Target, D-aminoacyl-tRNA deacylase: MIALIQRALSASVVVEGNIVGEIGPGLLVLLGVEQGDTEQKAQRLCERVLGYRIFSDENDKMNLNVQQAGGSVLVVSQFTLVADTQKGMRPSFSRGAIPQEADRLYQYFVAQCRERGVKTETGLFAADMKVSLVNDGPVTFWLQV

Starting antibody Fv: VH: QVQLQESGPGLVKPSETLSLTCTVSGFPVSLLNWHWVRQAPGKGLEWLGVINEWEVTHYNTPFTSRLTISVDTSKNQFSLKLSSVTAADTAVYYCAREEEFDLPHWGQGTLVTVSS VL: EIVLTQSPDFQSVTPKEKVTITCRASQSVIKFLHWYQQKPDQSPKLLIKHAKTLESGIPSRFSGSGSGTDFTLTINSLEAEDAATYYCQQPYAMPWTFGQGTKLEIK

Backbone model:
Amino acid sequence: MIALIQRALSASVVVEGNIVGEIGPGLLVLLGVEQGDTEQKAQRLCERVLGYRIFSDENDKMNLNVQQAGGSVLVVSQFTLVADTQKGMRPSFSRGAIPQEADRLYQYFVAQCRERGVKTETGLFAADMKVSLVNDGPVTFWLQV
Amino acid sequence: QVQLQESGPGLVKPSETLSLTCTVSGFPVSLLNWHWVRQAPGKGLEWLGVINEWEVTHYNTPFTSRLTISVDTSKNQFSLKLSSVTAADTAVYYCAREEEFDLPHWGQGTLVTVSS
Amino acid sequence: EIVLTQSPDFQSVTPKEKVTITCRASQSVIKFLHWYQQKPDQSPKLLIKHAKTLESGIPSRFSGSGSGTDFTLTINSLEAEDAATYYCQQPYAMPWTFGQGTKLEIK
């Protein structure tokens, strides 16, 4: 399971002209669900995402995680993160979970974020989403479990 | 351009095993997902199953005990075996390649008749 | 298993008419619904993927709409070459399933 996380001043998801999810300061989380992913992997990835120390403390050092910084998370399903891009100019997506399982584990990951007390906004699974953000930094990390 | 071609016996006796091969050209069979679909004469399309690039299979429920899908990477082929066939298994059999959960590439199909 | 029910089963149509075919899923498939065209003695041909996206090389008179459980294939200004059987198909859950088909014939 893959999370590409970006530190944001703001982020939003628009579907068919309507905002379906929106945050101020926090993390945009692009989530890719792979074949063989489990709830245990989703729990571990959630722990890593929410615990990752990429927010500045009062001394401008990246010592805070999103919860300590008082930030929110916007979790967006991102099928293309599972692409194998190592060869040629054509991505392969056969490493991705089937849609029903990807949806289930995406929802489970979101529930895990909320159970840990982080304000969590979402996109709409498999929709044509327009994702906007102001990356604060920029700061971007690839996390995988 | 990827091309798929089904081959195998056009006639199979009841209770025997139906065996078909899909020969893939222009793309490695070791990548992406590969499907079998059939169509009985005058009937609709029936999905049989899929094999992915890790050789993990999913079969349609009625076929789980009779169907085997496998890959031969040395010949760039994937195959179907359906055991204990009856006249109800008479159909045109298609192989197909999946891309983004869709089937944009199909073989021409081969008719298999199950008859004494 | 997700059952796809098409309507109508059969339609006799006049060239240049607008044709609408529906597909209803027994549970939500979100946007994971494809439309295929099959002419006599030919392999199925992908027309519309993910409910609304026209496959490359397909004429613009074909369009798809819907989400969740209710989907529609529309042919604006039918041509004689569009006489075929049309299938919806869902890849959302295993097993993959097809609708029973809708046969279009020219009057």
């Amino acid at each position: 399971m893959i999370a590409l996380i970006q530190r944001a001043l703001s982020a939003s998801v628009v579907v068919e002209g309507n905002i379906v999810g929106e945050i101020g300061p926090g993390l945009l989380v692009l989530l890719g669900v792979e074949q063989g992913d489990t709830e245990q992997k989703a729990q571990r990835l959630c722990e890593r995402v929410l615990g990752y120390r990429i927010f500045s403390d009062e001394n401008d050092k990246m010592n805070l995680n999103v919860q300590q910084a008082g930030g929110s998370v916007l979790v967006v399903s991102q099928f293309t993160l599972v692409a194998d891009t190592q060869k040629g100019m054509r991505p392969s997506f056969s490493r991705g979970a089937i849609p029903q399982e990807a949806d289930r584990l995406y929802q489970y990951f979101v529930a895990q974020c909320r159970e840990r007390g982080v304000k969590t906004e979402t996109g709409l699974f498999a929709a044509d989403m327009k994702v906007s953000l102001v990356n604060d930094g920029p700061v971007t990390f690839w996390l995988q479990v | 351009q990827v091309q798929l071609q089904e081959s195998g016996p056009g006639l199979v006796k009841p209770s025997e095993t139906l065996s078909l091969t899909c020969t893939v050209s222009g793309f490695p069979v070791s990548l992406l997902n590969w499907h079998w679909v059939r169509q009985a004469p005058g009937k609709g399309l029936e999905w049989l199953g899929v094999i992915n690039e890790w050789e993990v299979t999913h079969y349609n429920t009625p076929f789980t005990s009779r169907l085997t899908i496998s890959v031969d990477t040395s010949k760039n082929q994937f195959s179907l075996k359906l055991s204990s066939v009856t006249a109800a298994d008479t159909a045109v059999y298609y192989c197909a390649r999946e891309e983004e959960f869709d089937l944009p590439h199909w073989g021409q199909g081969t008719l298999v008749t199950v008859s004494s | 298993e997700i059952v796809l029910t098409q309507s109508p089963d059969f339609q006799s149509v006049t060239p240049k008419e607008k044709v609408t075919i529906t597909c209803r899923a027994s549970q939500s498939v979100i946007k994971f619904l494809h439309w295929y065209q099959q002419k006599p003695d030919q392999s199925p041909k992908l027309l519309i993927k993910h409910a609304k996206t026209l496959e490359s090389g397909i004429p613009s008179r074909f369009s798809g709409s819907g989400s969740g459980t209710d989907f529609t294939l529309t042919i604006n200004s039918l041509e004689a070459e569009d006489a075929a059987t049309y299938y919806c198909q869902q890849p959302y859950a295993m097993p993959w399933t097809f609708g029973q088909g809708t046969k279009l014939e020219i009057k």

The site comprised target helix residues F79, P99, Q100 and D103 and loops bearing Q35, F93 to I98, F125 and A126. The heavy chain met Q35, F79 and F93 to R95, the light chain covered I98, Q100, D103, F125 and A126, and both touched P99. Antibody residues are labelled heavy or light and numbered sequentially along each chain. All structures and binding effects were computed, not measured. Each mutant was built on and compared with the current lead, initially the starting Fv.

Heavy N33S+F101Y changed a CDR-H1 asparagine that grazed target S94 and a CDR-H3 ring that lay against target F79 and P99. Predicted affinity was lower. No reliable pose emerged; the added hydroxyl may have suited the nonpolar patch poorly, but the two replacements could not be separated.

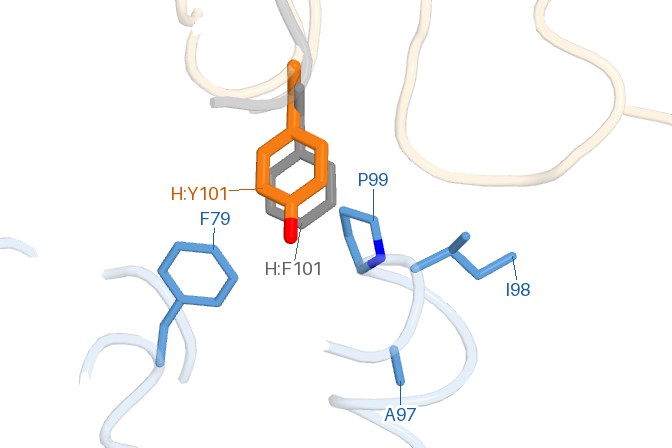
Heavy F101Y beside target F79, A97, I98 and P99, with the old side chain gray, the new one orange and target residues blue. Only one of the repeated predictions is pictured each time, with dashes for its possible hydrogen bonds; the text follows the consensus of the predictions, so the two can differ.

Heavy N33E altered only the asparagine near target S94. This mutant scored below the current lead. Its placement was uncertain, although a longer, charged side chain may have been hard to accommodate beside the loop.

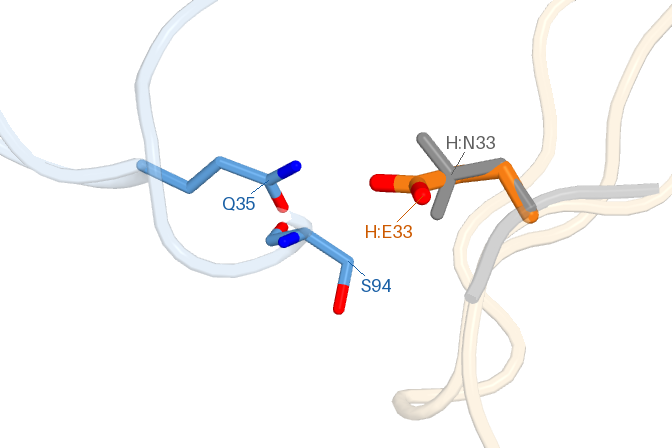
Heavy N33E, overlaid on the current lead's pose, with target Q35 and S94.

Light P91R replaced a CDR-L3 proline in marginal contact with target P99. Predicted affinity was far lower, and the complex could not be modelled with confidence. Arginine may have crowded the interface, or the loop may have needed proline's rigidity.

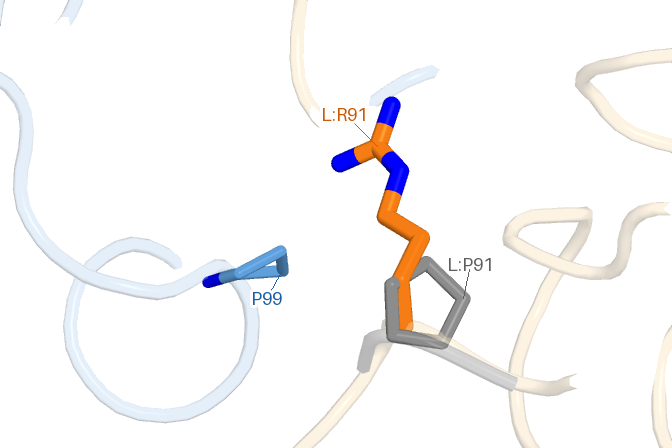
Light P91R, overlaid on the current lead's pose, with target P99.

Light A93S added a hydroxyl to a CDR-L3 residue resting against target Q100. The mutant ranked below the current lead. Without a dependable structure, a preference for a nonpolar methyl group here remained an inference.

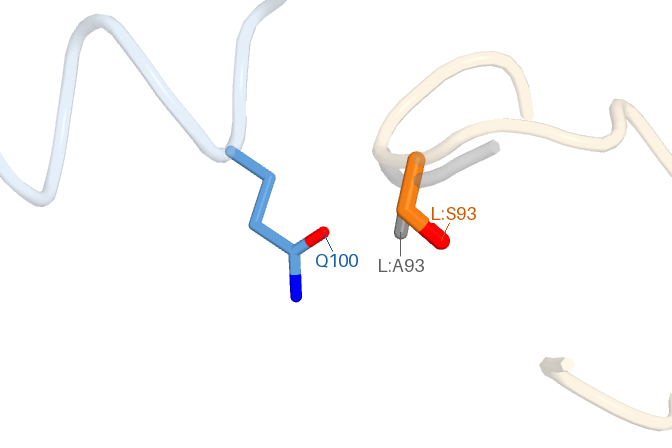
Light A93S beside target Q100.

Heavy E99R+F101M changed a CDR-H3 glutamate that brushed target R90, along with the ring contacting target F79 and P99. The pair scored far below the current lead and gave no trustworthy pose. Repulsion from target R90 and loss of flat aromatic packing were both plausible causes.

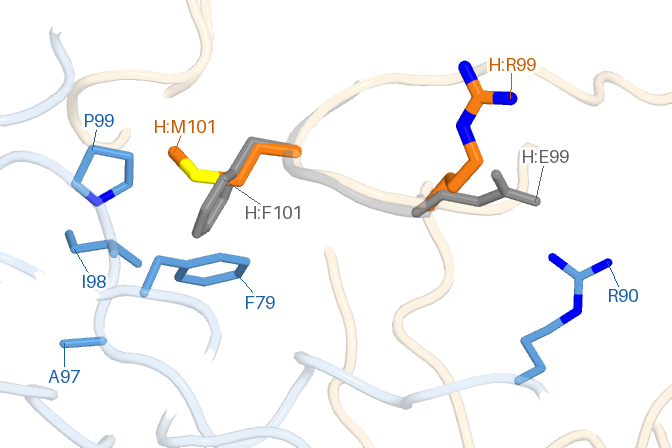
Heavy E99R+F101M, overlaid on the current lead's pose, with target F79, R90 and A97 to P99.

Heavy E99W+F101W placed tryptophans at the same positions, one near target R90 and the other against target F79 and P99. A lower predicted affinity resulted. The binding geometry was unresolved, and either indole might have been too bulky.

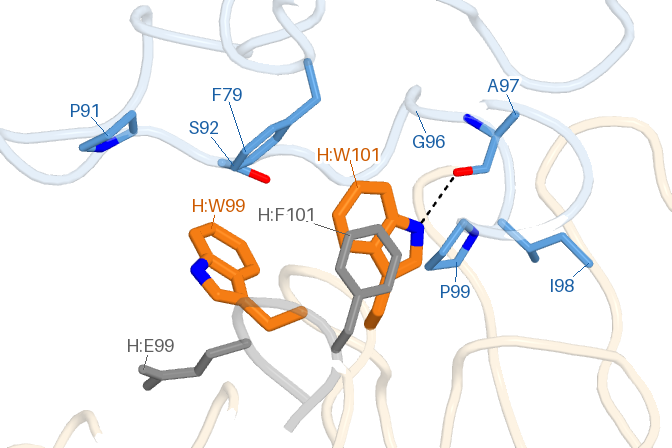
Heavy E99W+F101W with target F79, P91, S92 and G96 to P99.

Light F32W enlarged a CDR-L1 ring that touched target P99, F125 and A126. It scored below the current lead. New contacts could not be assigned reliably, but phenylalanine may already have filled the space between helix and loop.

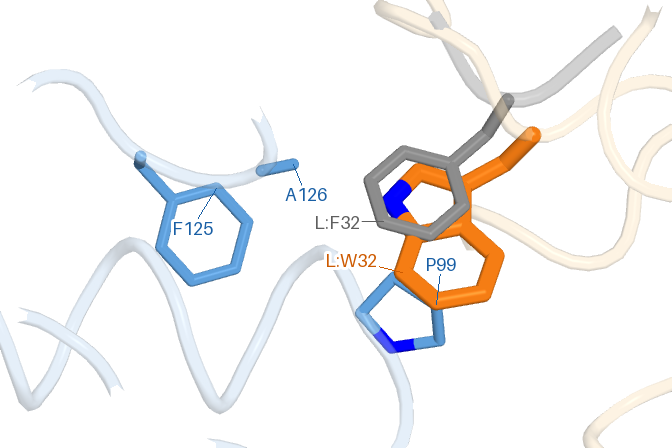
Light F32W among target P99, F125 and A126.

Light K31D reversed the charge of a CDR-L1 lysine that leaned on target A126 and hydrogen-bonded to its backbone. Predicted affinity fell, and the pose was uncertain. Aspartate, being short and lacking a side-chain donor, probably could not reproduce those interactions.

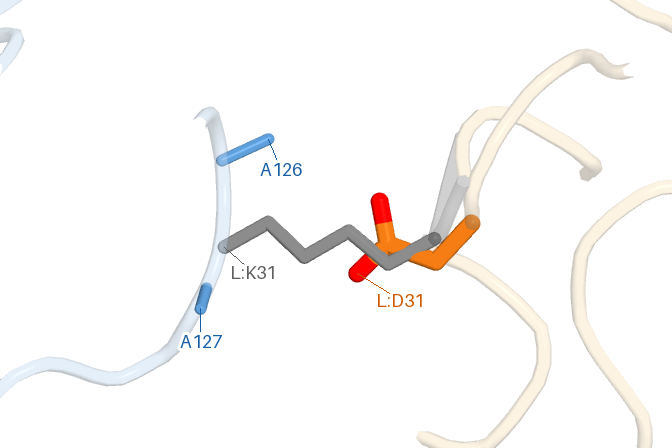
Light K31D beside target A126 and A127.

Heavy F101G removed the side chain lying against target F79 and P99. The mutant came out below the current lead, with no well-defined complex. Lost nonpolar packing and a more flexible CDR-H3 were likely explanations.

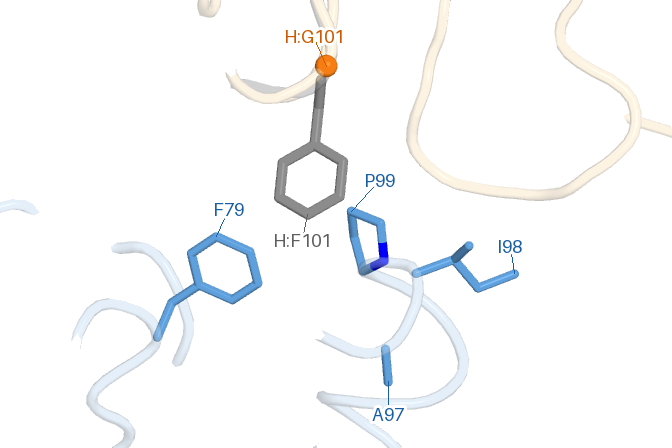
Heavy F101G with target F79 and A97 to P99.

Heavy L31E+E53Y changed a CDR-H1 leucine with no stable target contact and a CDR-H2 glutamate that touched and hydrogen-bonded to target S94. Predicted affinity was higher, and this mutant became the current lead. Heavy E31 formed a salt bridge with target K87 and a backbone hydrogen bond to target S94, while heavy Y53 lay across target S94 and R95, contacts that heavy W54 gave up. Heavy N52 also gained packing against target Q35, and heavy F101 against target A97. Both the polar contacts and the broad tyrosine ring may have helped; neither replacement was tested alone.

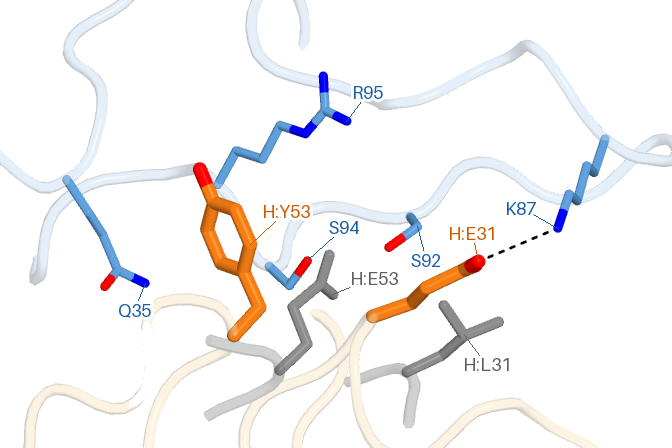
Heavy L31E+E53Y with target Q35, K87, S92, S94 and R95.

Heavy F101Q substituted an amide for the ring that now touched target F79, A97 and P99. It scored below the current lead. No convincing pose was obtained, but the result fitted a preference for a nonpolar side chain on this patch.

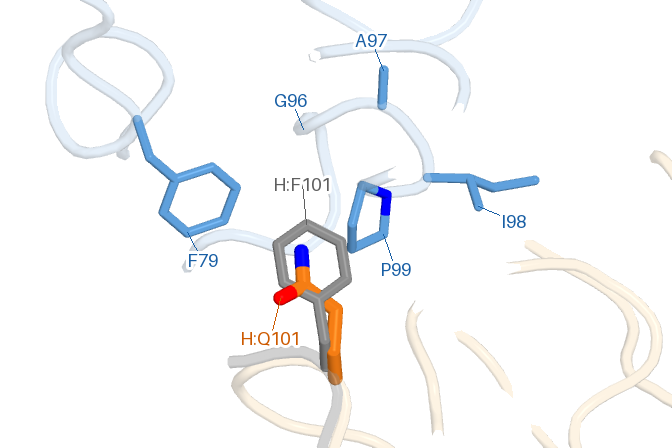
Heavy F101Q with target F79 and G96 to P99.

Heavy W54N shrank a CDR-H2 residue that, in the current lead, pressed against target Q35. Predicted affinity was far higher, and the replacement was carried forward. Heavy N54 only skimmed target Q35 and no contacts were gained, so the contacts did not explain the improvement. Removing a bulky ring next to heavy Y53 may have eased crowding.

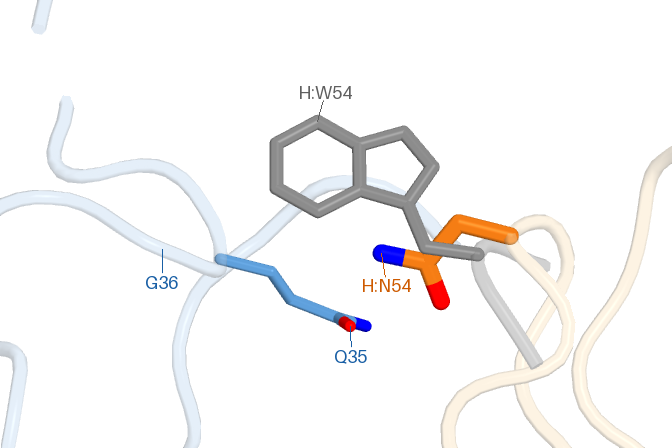
Heavy W54N beside target Q35 and G36.

Heavy E31Q neutralized the glutamate that paired with target K87, sat near the like-charged target D84 and made a backbone hydrogen bond to target S94. Predicted affinity was essentially unchanged, and the current lead kept glutamate. Glutamine preserved only the backbone bond. The salt bridge may have contributed little, or its loss may have been offset by relief of repulsion.

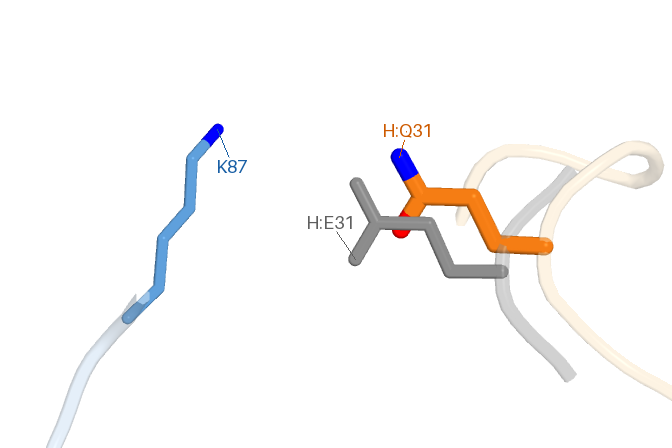
Heavy E31Q beside target K87.

Heavy Y53V + light P91N replaced the tyrosine spanning target Q35, S94 and R95 and the proline at the edge of target P99. The combination scored below the current lead. Heavy V53 reached only target S94, while light N91 remained in glancing contact with target P99. Heavy E31 lost its backbone bond to target S94, and heavy N33 lost the hydrogen bond and packing it had by then formed there. Tyrosine may have steadied this network, although the light-chain replacement could also have contributed.

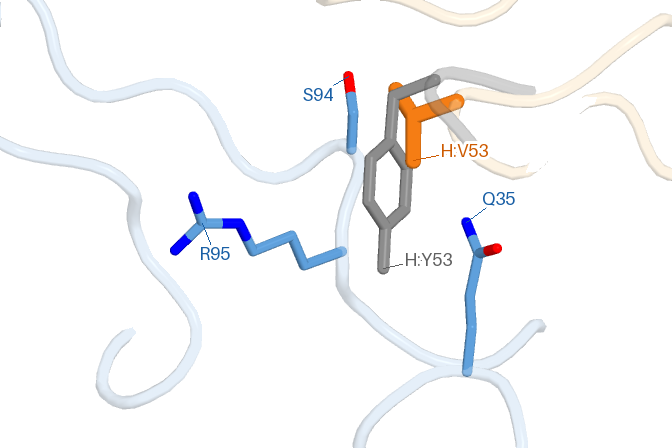
Heavy Y53V with target Q35, S94 and R95.

Light M94Y exchanged a CDR-L3 methionine that rested on target I98. Predicted affinity rose, and the replacement was retained. Light Y94 kept that contact, and heavy F101 now reached target I98 too. The stiffer ring may have helped enclose the isoleucine between the two chains.

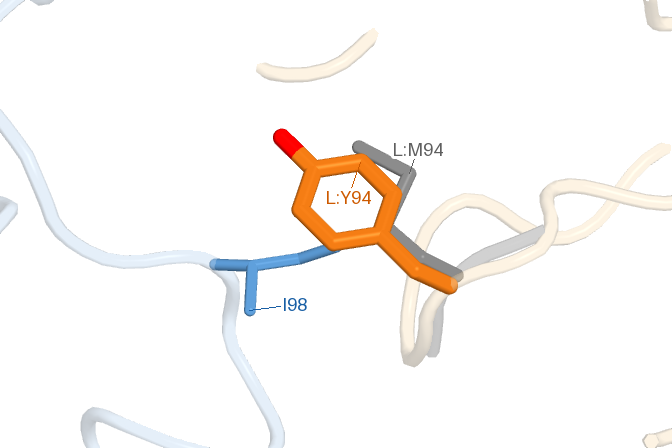
Light M94Y beside target I98.

The best design carried heavy L31E+E53Y+W54N and light M94Y. It scored far above the starting Fv, and its interface was predicted with confidence.

Final Fv: VH: QVQLQESGPGLVKPSETLSLTCTVSGFPVSELNWHWVRQAPGKGLEWLGVINYNEVTHYNTPFTSRLTISVDTSKNQFSLKLSSVTAADTAVYYCAREEEFDLPHWGQGTLVTVSS VL: EIVLTQSPDFQSVTPKEKVTITCRASQSVIKFLHWYQQKPDQSPKLLIKHAKTLESGIPSRFSGSGSGTDFTLTINSLEAEDAATYYCQQPYAYPWTFGQGTKLEIK

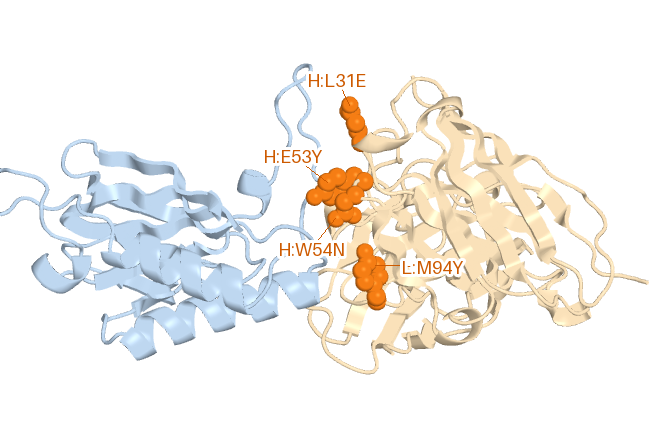
The final complex, with the target pale blue, the antibody pale orange and side chains differing from the start as orange spheres.

Overall, the predictions favored an aromatic core around target I98 and P99. Heavy F101 covered target F79 and A97 to P99, and every mutant that replaced it scored lower. Phenylalanine was preferred to tryptophan at light 32, and tyrosine to methionine at light 94. Light Y92 on target P99 and Q100, light I30 on target F125, heavy E100 on target F79 and F93, and heavy N52 on target Q35 also carried contacts but were never varied.

Around this core, the predictions favored lysine at light 31 for the target A126 backbone and alanine at light 93 against target Q100. The target S94 loop was best served by heavy N33, glutamate or glutamine at heavy 31 and, on evidence from paired replacements only, heavy Y53, with a small polar asparagine beside it at heavy 54 in place of tryptophan. They argued against acids at heavy 33 or light 31, arginine at light 91, and glycine or glutamine at heavy 101.